Designing a minibinder for an archaeal Toprim domain-containing protein

The starting design is a 92-residue minibinder that lays two helices and the loop between them against a largely helical face of its target, a Toprim domain-containing protein from Archaea. All structures and binding changes here are a computational model's predictions, not observations.

Target sequence, possibly one domain of the protein: MNDEKFLSLLDSLIEINENTPVIVEGIRDEKALRKIGLKGKIIIFNRGKSLYDFSEIISNLYNEVIILFDNDRRGRYLTRYVSRILESKGVRVNLEYRDFIFSMLEMKGIEEISTFYEESIERRINGKRRRMQ

Starting binder: MNVEESLKILKEFEKIALEFLPKDKPENEELEKKKDAAFSELFDLMIQWFLLLERAIKSKDEKEKQKIFKIQKKIAKQIKKVQKKIKKLLAQ

This is the structural model for those sequences.
Amino acid sequence: MNDEKFLSLLDSLIEINENTPVIVEGIRDEKALRKIGLKGKIIIFNRGKSLYDFSEIISNLYNEVIILFDNDRRGRYLTRYVSRILESKGVRVNLEYRDFIFSMLEMKGIEEISTFYEESIERRINGKRRRMQ
Amino acid sequence: MNVEESLKILKEFEKIALEFLPKDKPENEELEKKKDAAFSELFDLMIQWFLLLERAIKSKDEKEKQKIFKIQKKIAKQIKKVQKKIKKLLAQ
Repeated sequence: MNDEKFLSLLDSLIEINENTPVIVEGIRDEKALRKIGLKGKIIIFNRGKSLYDFSEIISNLYNEVIILFDNDRRGRYLTRYVSRILESKGVRVNLEYRDFIFSMLEMKGIEEISTFYEESIERRINGKRRRMQ
Repeated sequence: MNVEESLKILKEFEKIALEFLPKDKPENEELEKKKDAAFSELFDLMIQWFLLLERAIKSKDEKEKQKIFKIQKKIAKQIKKVQKKIKKLLAQ
């Protein structure tokens, strides 16, 4: 149980998102990230565009992005492909938040992140109450 | 083949790959390993196609472009074989 590391990572993600877009698969992922406090740009992968065209649009707008696709077969291969295209076009792709989140938690989809966040906050509050007793 | 056609073909490969990647049904561990190996090969081949396409887009040498497209024709054959393998694995 690494609630403090997780919460610290999320604080870092919120801070970096002020100037760095986060790319997600769907609207539910965006909503979950907004619930935990992200205020910056969140880009939803547009299934109406090819991966090539989506990546080209991103490369014309940003020099660094954070990818937070889901931790299933689709999300892993989307991450691999989109990352390679963006890197070829000179975009720095930050996978550190994705890698940390999915290595640390039994989360399958990014839309679950608000639930994990709320549980971590509740455990922190309960820990403070026990210490004060 | 020209650059525009090569890009169109890549977009078709992307579309087919994404159609293979909806939420999967639960499968045994051995089958899931075979699926992952096939998808890894598919995406490696698609990335190779993309890198060659980017070289062709940047090239001003028509002879170089034609060499690239010849390699891509070989890659297309490999991708079609892997697509058939994936279809078979998904049907199990």

The binder's first helix runs past the target's Leu51, Tyr52 and Asp53, and its loop lies near the target's Arg73 and Arg74. Its second helix follows a long target helix bearing Arg73, Tyr77, Arg80, Tyr81, Arg84 and Lys89. Each round makes one change to the template, the best design up to that point, and is judged against it.

Round 1. Q: What happens when the binder's Leu51, on its second helix, changes to Tyr?
A: Predicted binding is about the same. Leucine rests against the target's Arg84, whereas tyrosine only brushes Arg84 and Ser88. The larger ring seems to find nothing useful to hold, and the template keeps leucine.

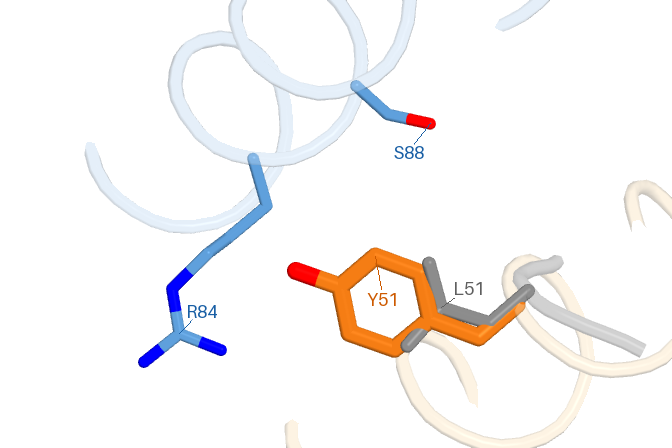
Leu51 to Tyr beside the target's Arg84 and Ser88, with the old side chain gray, the new one orange and target residues blue. These views use one predicted model apiece and draw its polar contacts as dashes; some don't hold up in repeat predictions, and the text doesn't count them.

Round 2. Q: How does Leu53 to Tyr, on the same binder helix, fare?
A: It is expected to reduce affinity and is dropped. Both side chains merely graze the target's Tyr52, so direct contact explains little. Elsewhere, the binder's Leu7 leaves Tyr52 and its Glu32 loses a salt bridge to the target's Arg73, although its Lys11 and Lys15 gain contacts. The bulkier ring may shift how the binder sits.

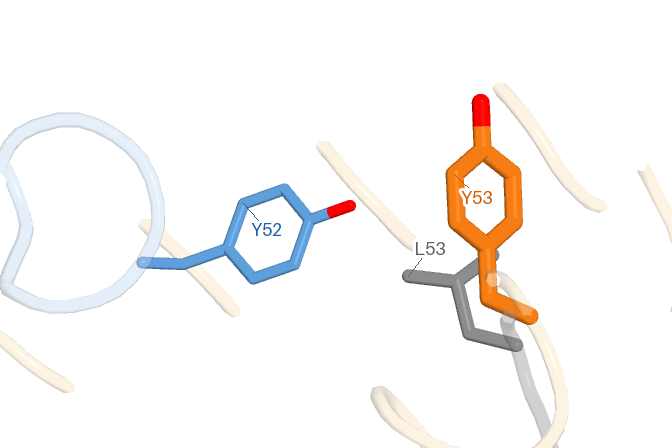
Leu53 to Tyr near the target's Tyr52.

Round 3. Q: What follows from changing Glu14 to Leu on the binder's first helix?
A: The modelled interface deteriorates sharply, and glutamate stays. Glu14 hydrogen-bonds to the target's backbone at Leu51 and Tyr52, and also to the target's Tyr81. Leucine cannot make these bonds, and the model no longer places the binder reliably. The carboxylate probably acts as an anchor.

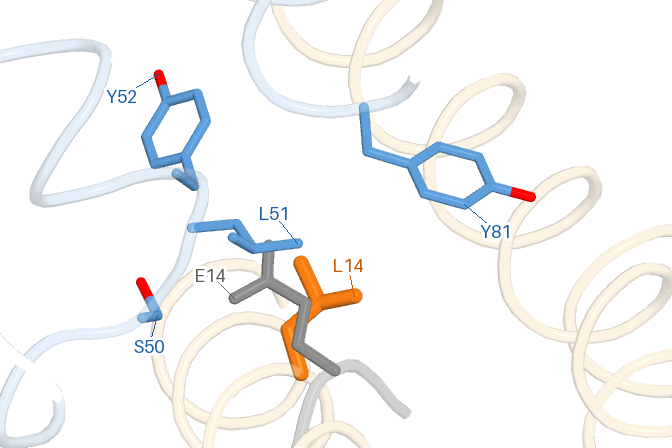
Glu14 to Leu with the target's Ser50, Leu51, Tyr52 and Tyr81.

Round 4. Q: What does Phe39 to Trp do on the binder's second helix?
A: This change is predicted to diminish binding and is not kept. Both rings lie against the target's Arg73 and Tyr77, so the added bulk reaches no new partner, while the binder's Leu51 slips off the target's Arg84. The contacts give no clear cause, but phenylalanine may already fill the available space.

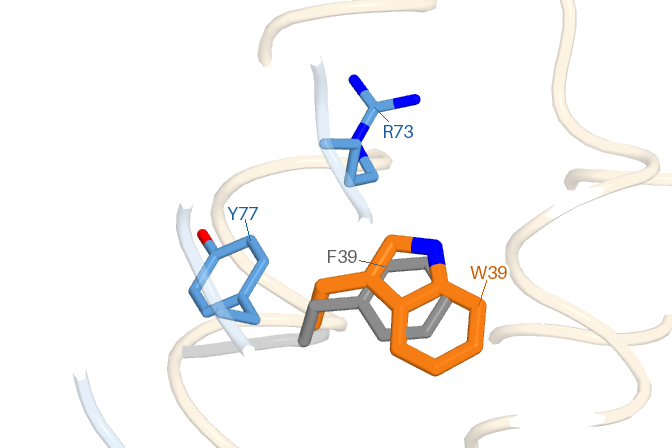
Phe39 to Trp beside the target's Arg73 and Tyr77.

Round 5. Q: How does the binder respond to Glu54 to Arg, further along that helix?
A: The expected affinity hardly moves, so the template is unchanged. Glutamate hydrogen-bonds to the target's Tyr52 and forms a salt bridge with its Lys89. Arginine instead bonds to the target's Ser88 backbone and leans on Ser88 and Lys89, bringing positive charges together. The new contacts may roughly offset what is lost.

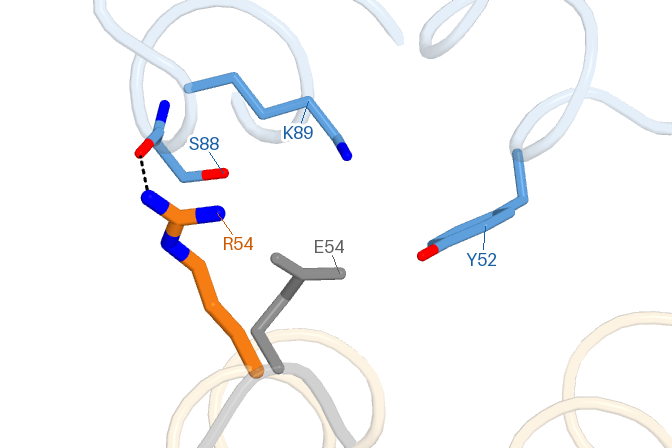
Glu54 to Arg with the target's Tyr52, Ser88 and Lys89.

Round 6. Q: What is the effect of Leu53 to Asn in the binder's second helix?
A: The result is far inferior by the score and is discarded. Leucine scarcely meets the target's Tyr52, yet with asparagine the binder's placement becomes uncertain. Since tyrosine also fared worse here, leucine may support the binder's own fold, a role poorly suited to either a bulky ring or a small polar group.

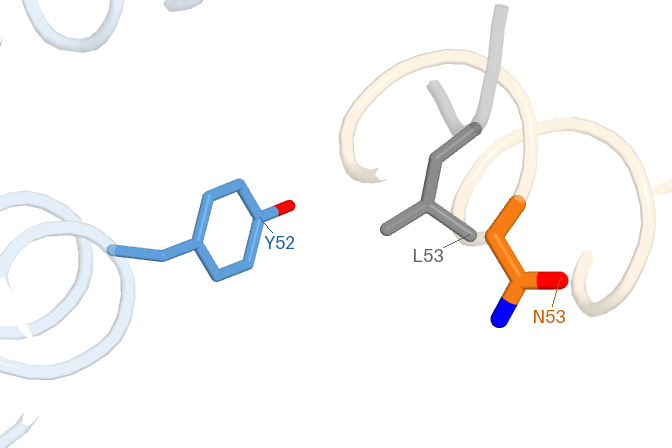
Leu53 to Asn near the target's Tyr52.

Round 7. Q: What comes of Ser40 to Asp, also on the binder's second helix?
A: It is predicted to boost binding, and Asp40 enters the template. Serine sits against the target's Tyr77 and hydrogen-bonds to its Arg80. Aspartate stays against Tyr77, bonds to it through its side chain and forms a salt bridge with Arg80. The binder's Leu21 also reaches Tyr77. A negative charge plausibly suits this arginine-rich surface.

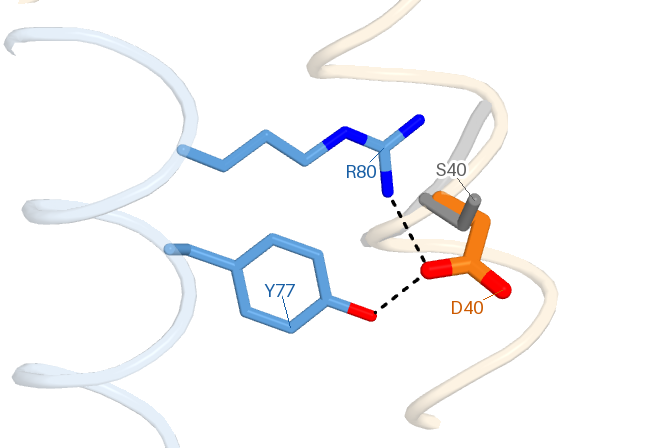
Ser40 to Asp beside the target's Tyr77 and Arg80.

Round 8. Q: How does Lys35 to Ile, earlier in the same binder helix, turn out?
A: The modelled interface improves, and Ile35 joins Asp40 in the template. Lysine touches the target's Arg73 but holds a positive charge next to it. Isoleucine keeps the contact and presumably relieves the repulsion. The gain comes even though the binder's Lys23 loses its salt bridge to the target's Asp72.

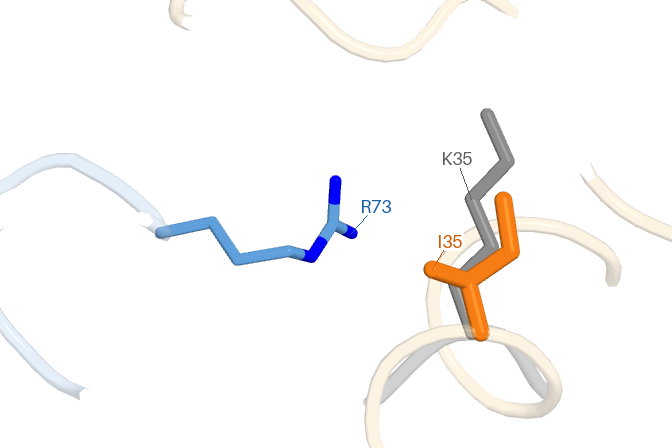
Lys35 to Ile beside the target's Arg73.

Round 9. Q: What happens with Phe39 to Lys, one turn along the binder's helix?
A: It is expected to hurt badly, and phenylalanine remains. The ring contacts the target's Arg73 and Tyr77, but lysine reaches only Tyr77. The binder's Leu21 and Ile35 lose Arg73 too. Taken with the tryptophan result, this suggests a site that prefers an uncharged side chain of about phenylalanine's size.

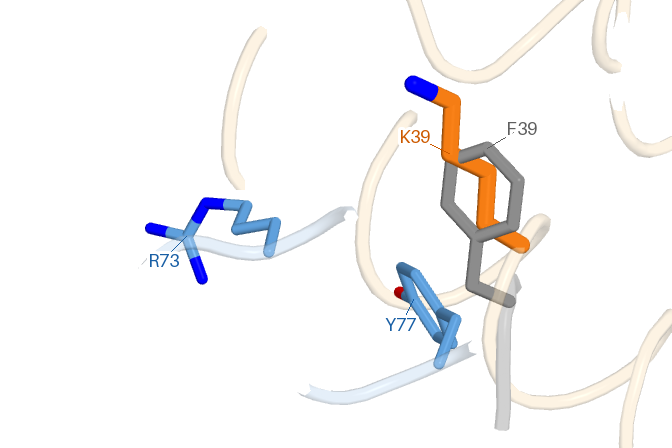
Phe39 to Lys with the target's Arg73 and Tyr77.

Round 10. Q: What does Ile47 to Glu bring to the binder's second helix?
A: Predicted binding stays roughly level, and isoleucine is retained. It nestles against the target's Tyr81 and Arg84. Glutamate keeps those contacts and adds salt bridges to the target's Arg80 and Arg84, but the binder's Asp36 loses its bridge to the target's Arg76. That loss, and the cost of stripping water from a charge, may cancel the benefit.

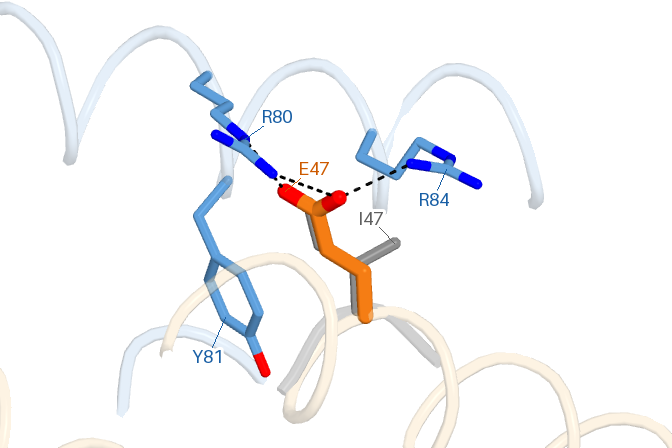
Ile47 to Glu among the target's Arg80, Tyr81 and Arg84.

Round 11. Q: How does Glu14 to Ile play out on the binder's first helix?
A: It is expected to reduce affinity greatly and is set aside. Isoleucine still touches the target's Leu51 and Tyr81, but glutamate's hydrogen bonds to Tyr81 and the target's backbone are gone. As with leucine, nonpolar bulk appears to be no substitute for those bonds.

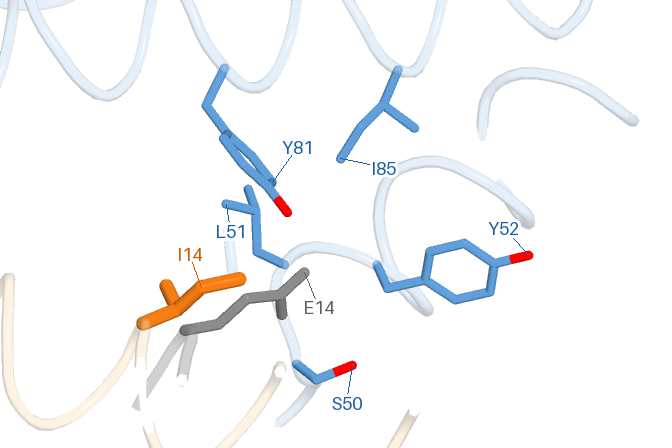
Glu14 to Ile with the target's Leu51, Tyr52 and Tyr81 among the residues drawn.

Round 12. Q: What follows from Lys23 to Arg in the binder's loop?
A: The two designs are about equal by the score, so lysine stays. In this template, Lys23 forms a salt bridge with the target's Asp70 and lies along its Arg74. Arginine gives up both and only skims the target's Arg73. The loop's salt bridge, whose partner has already shifted between templates, probably contributes little.

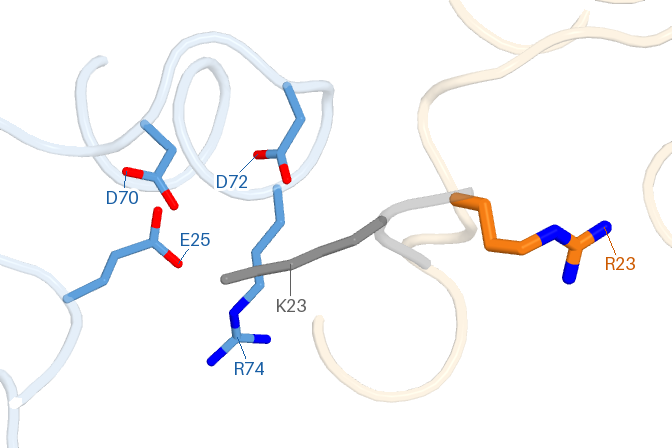
Lys23 to Arg near the target's Glu25, Asp70, Asp72 and Arg74.

Round 13. Q: What is the result of Phe43 to Ile on the binder's second helix?
A: The change is predicted to diminish binding and is not adopted. Phenylalanine spans the target's Tyr77 and Tyr81, while isoleucine keeps Tyr77 but trades Tyr81 for Arg80. The binder's Leu18 also leaves the target's Leu51 and meets Tyr77. A broad ring likely fits these tyrosines better than a short, branched chain.

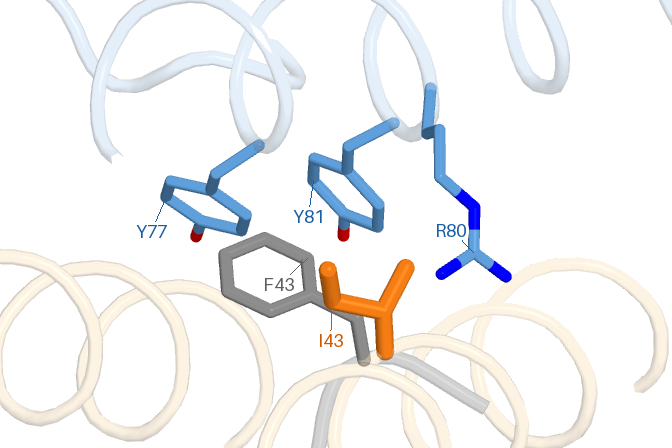
Phe43 to Ile with the target's Tyr77, Arg80 and Tyr81.

Round 14. Q: How does the binder's loop take Leu21 to Gln?
A: The modelled interface deteriorates severely, and the template keeps leucine. Leu21 tucks against the target's Arg73, Arg74 and Tyr77, whereas glutamine finds no lasting partner. The binder's Lys23 and Asp24 make new contacts, but its Glu14 loses its backbone partner at the target's Tyr52. Leucine seems to pin the loop and steady the neighboring helix.

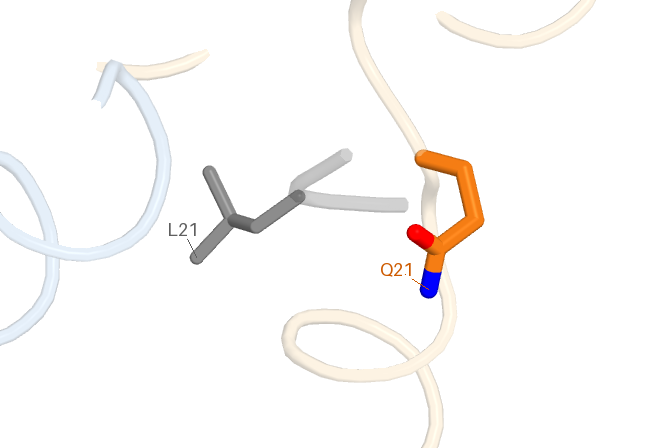
Leu21 to Gln, with the old binder laid onto the new pose and no target residue near enough to draw.

Round 15. Q: What does Glu32 to Ile do early in the binder's second helix?
A: It is expected to hurt, so glutamate is kept. Glu32 forms a salt bridge with the target's Arg73, which isoleucine only grazes. The lost charge pair is the likely cause. Isoleucine replaced a like charge at binder position 35, but here it replaces an opposite one.

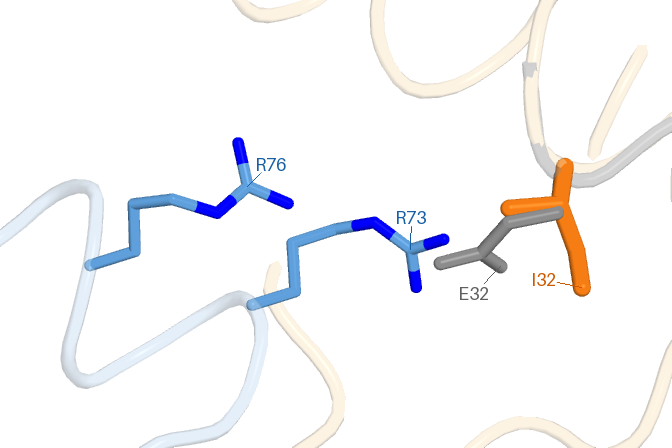
Glu32 to Ile near the target's Arg73 and Arg76.

Round 16. Q: What happens when Asp40 changes to Gln on that binder helix?
A: This design is inferior by the score, and aspartate stays. Glutamine still rests on the target's Tyr77, but the side-chain hydrogen bond to it and the salt bridge to the target's Arg80 disappear. Since aspartate outdoes both serine and glutamine, its charge probably matters beyond simple polarity.

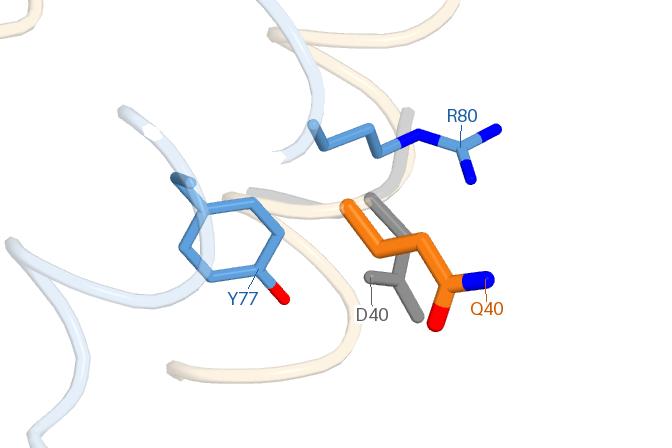
Asp40 to Gln beside the target's Tyr77 and Arg80.

The best design overall is the round 8 template, carrying Ser40 to Asp and Lys35 to Ile. Its interface is confidently modelled, and its predicted binding is far better than that of the start.

Final binder: MNVEESLKILKEFEKIALEFLPKDKPENEELEKKIDAAFDELFDLMIQWFLLLERAIKSKDEKEKQKIFKIQKKIAKQIKKVQKKIKKLLAQ

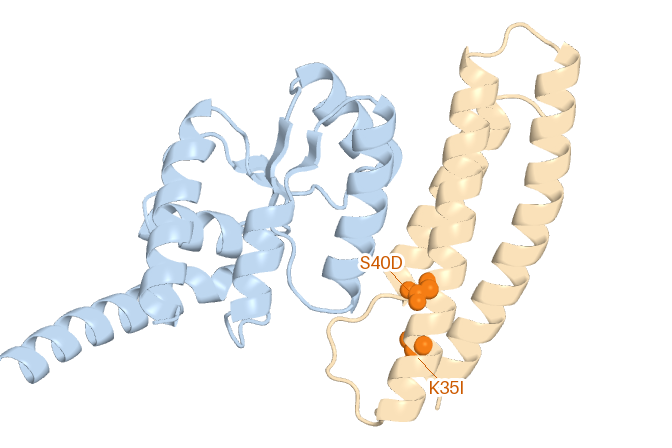
The whole final complex, with the target pale blue, the binder pale orange and the side chains that differ from the start as orange spheres.

For this target, the predictions favor a binder with a polar anchor, a fitted nonpolar center and acids facing the arginines. The anchor is the binder's Glu14, hydrogen-bonded to the target's Tyr81 and its backbone at Leu51 and Tyr52. In the center, the binder's Leu21, Phe39 and Phe43 together cover the target's Arg73, Arg74, Tyr77 and Tyr81. The binder's Glu32 and Asp40 pair with the target's Arg73 and Arg80, while uncharged Ile35 suits the spot beside Arg73. Leucine is preferred at binder position 53, perhaps for the fold's sake.

Binder positions 23, 47, 51 and 54 tolerate the changes tried, with no clear predicted gain even from added salt bridges at 47. The predictions argue against nonpolar residues at binder positions 14 and 32, lysine at 35 or 39, glutamine at 21, a neutral residue at 40, and either enlarging Phe39 or shrinking Phe43.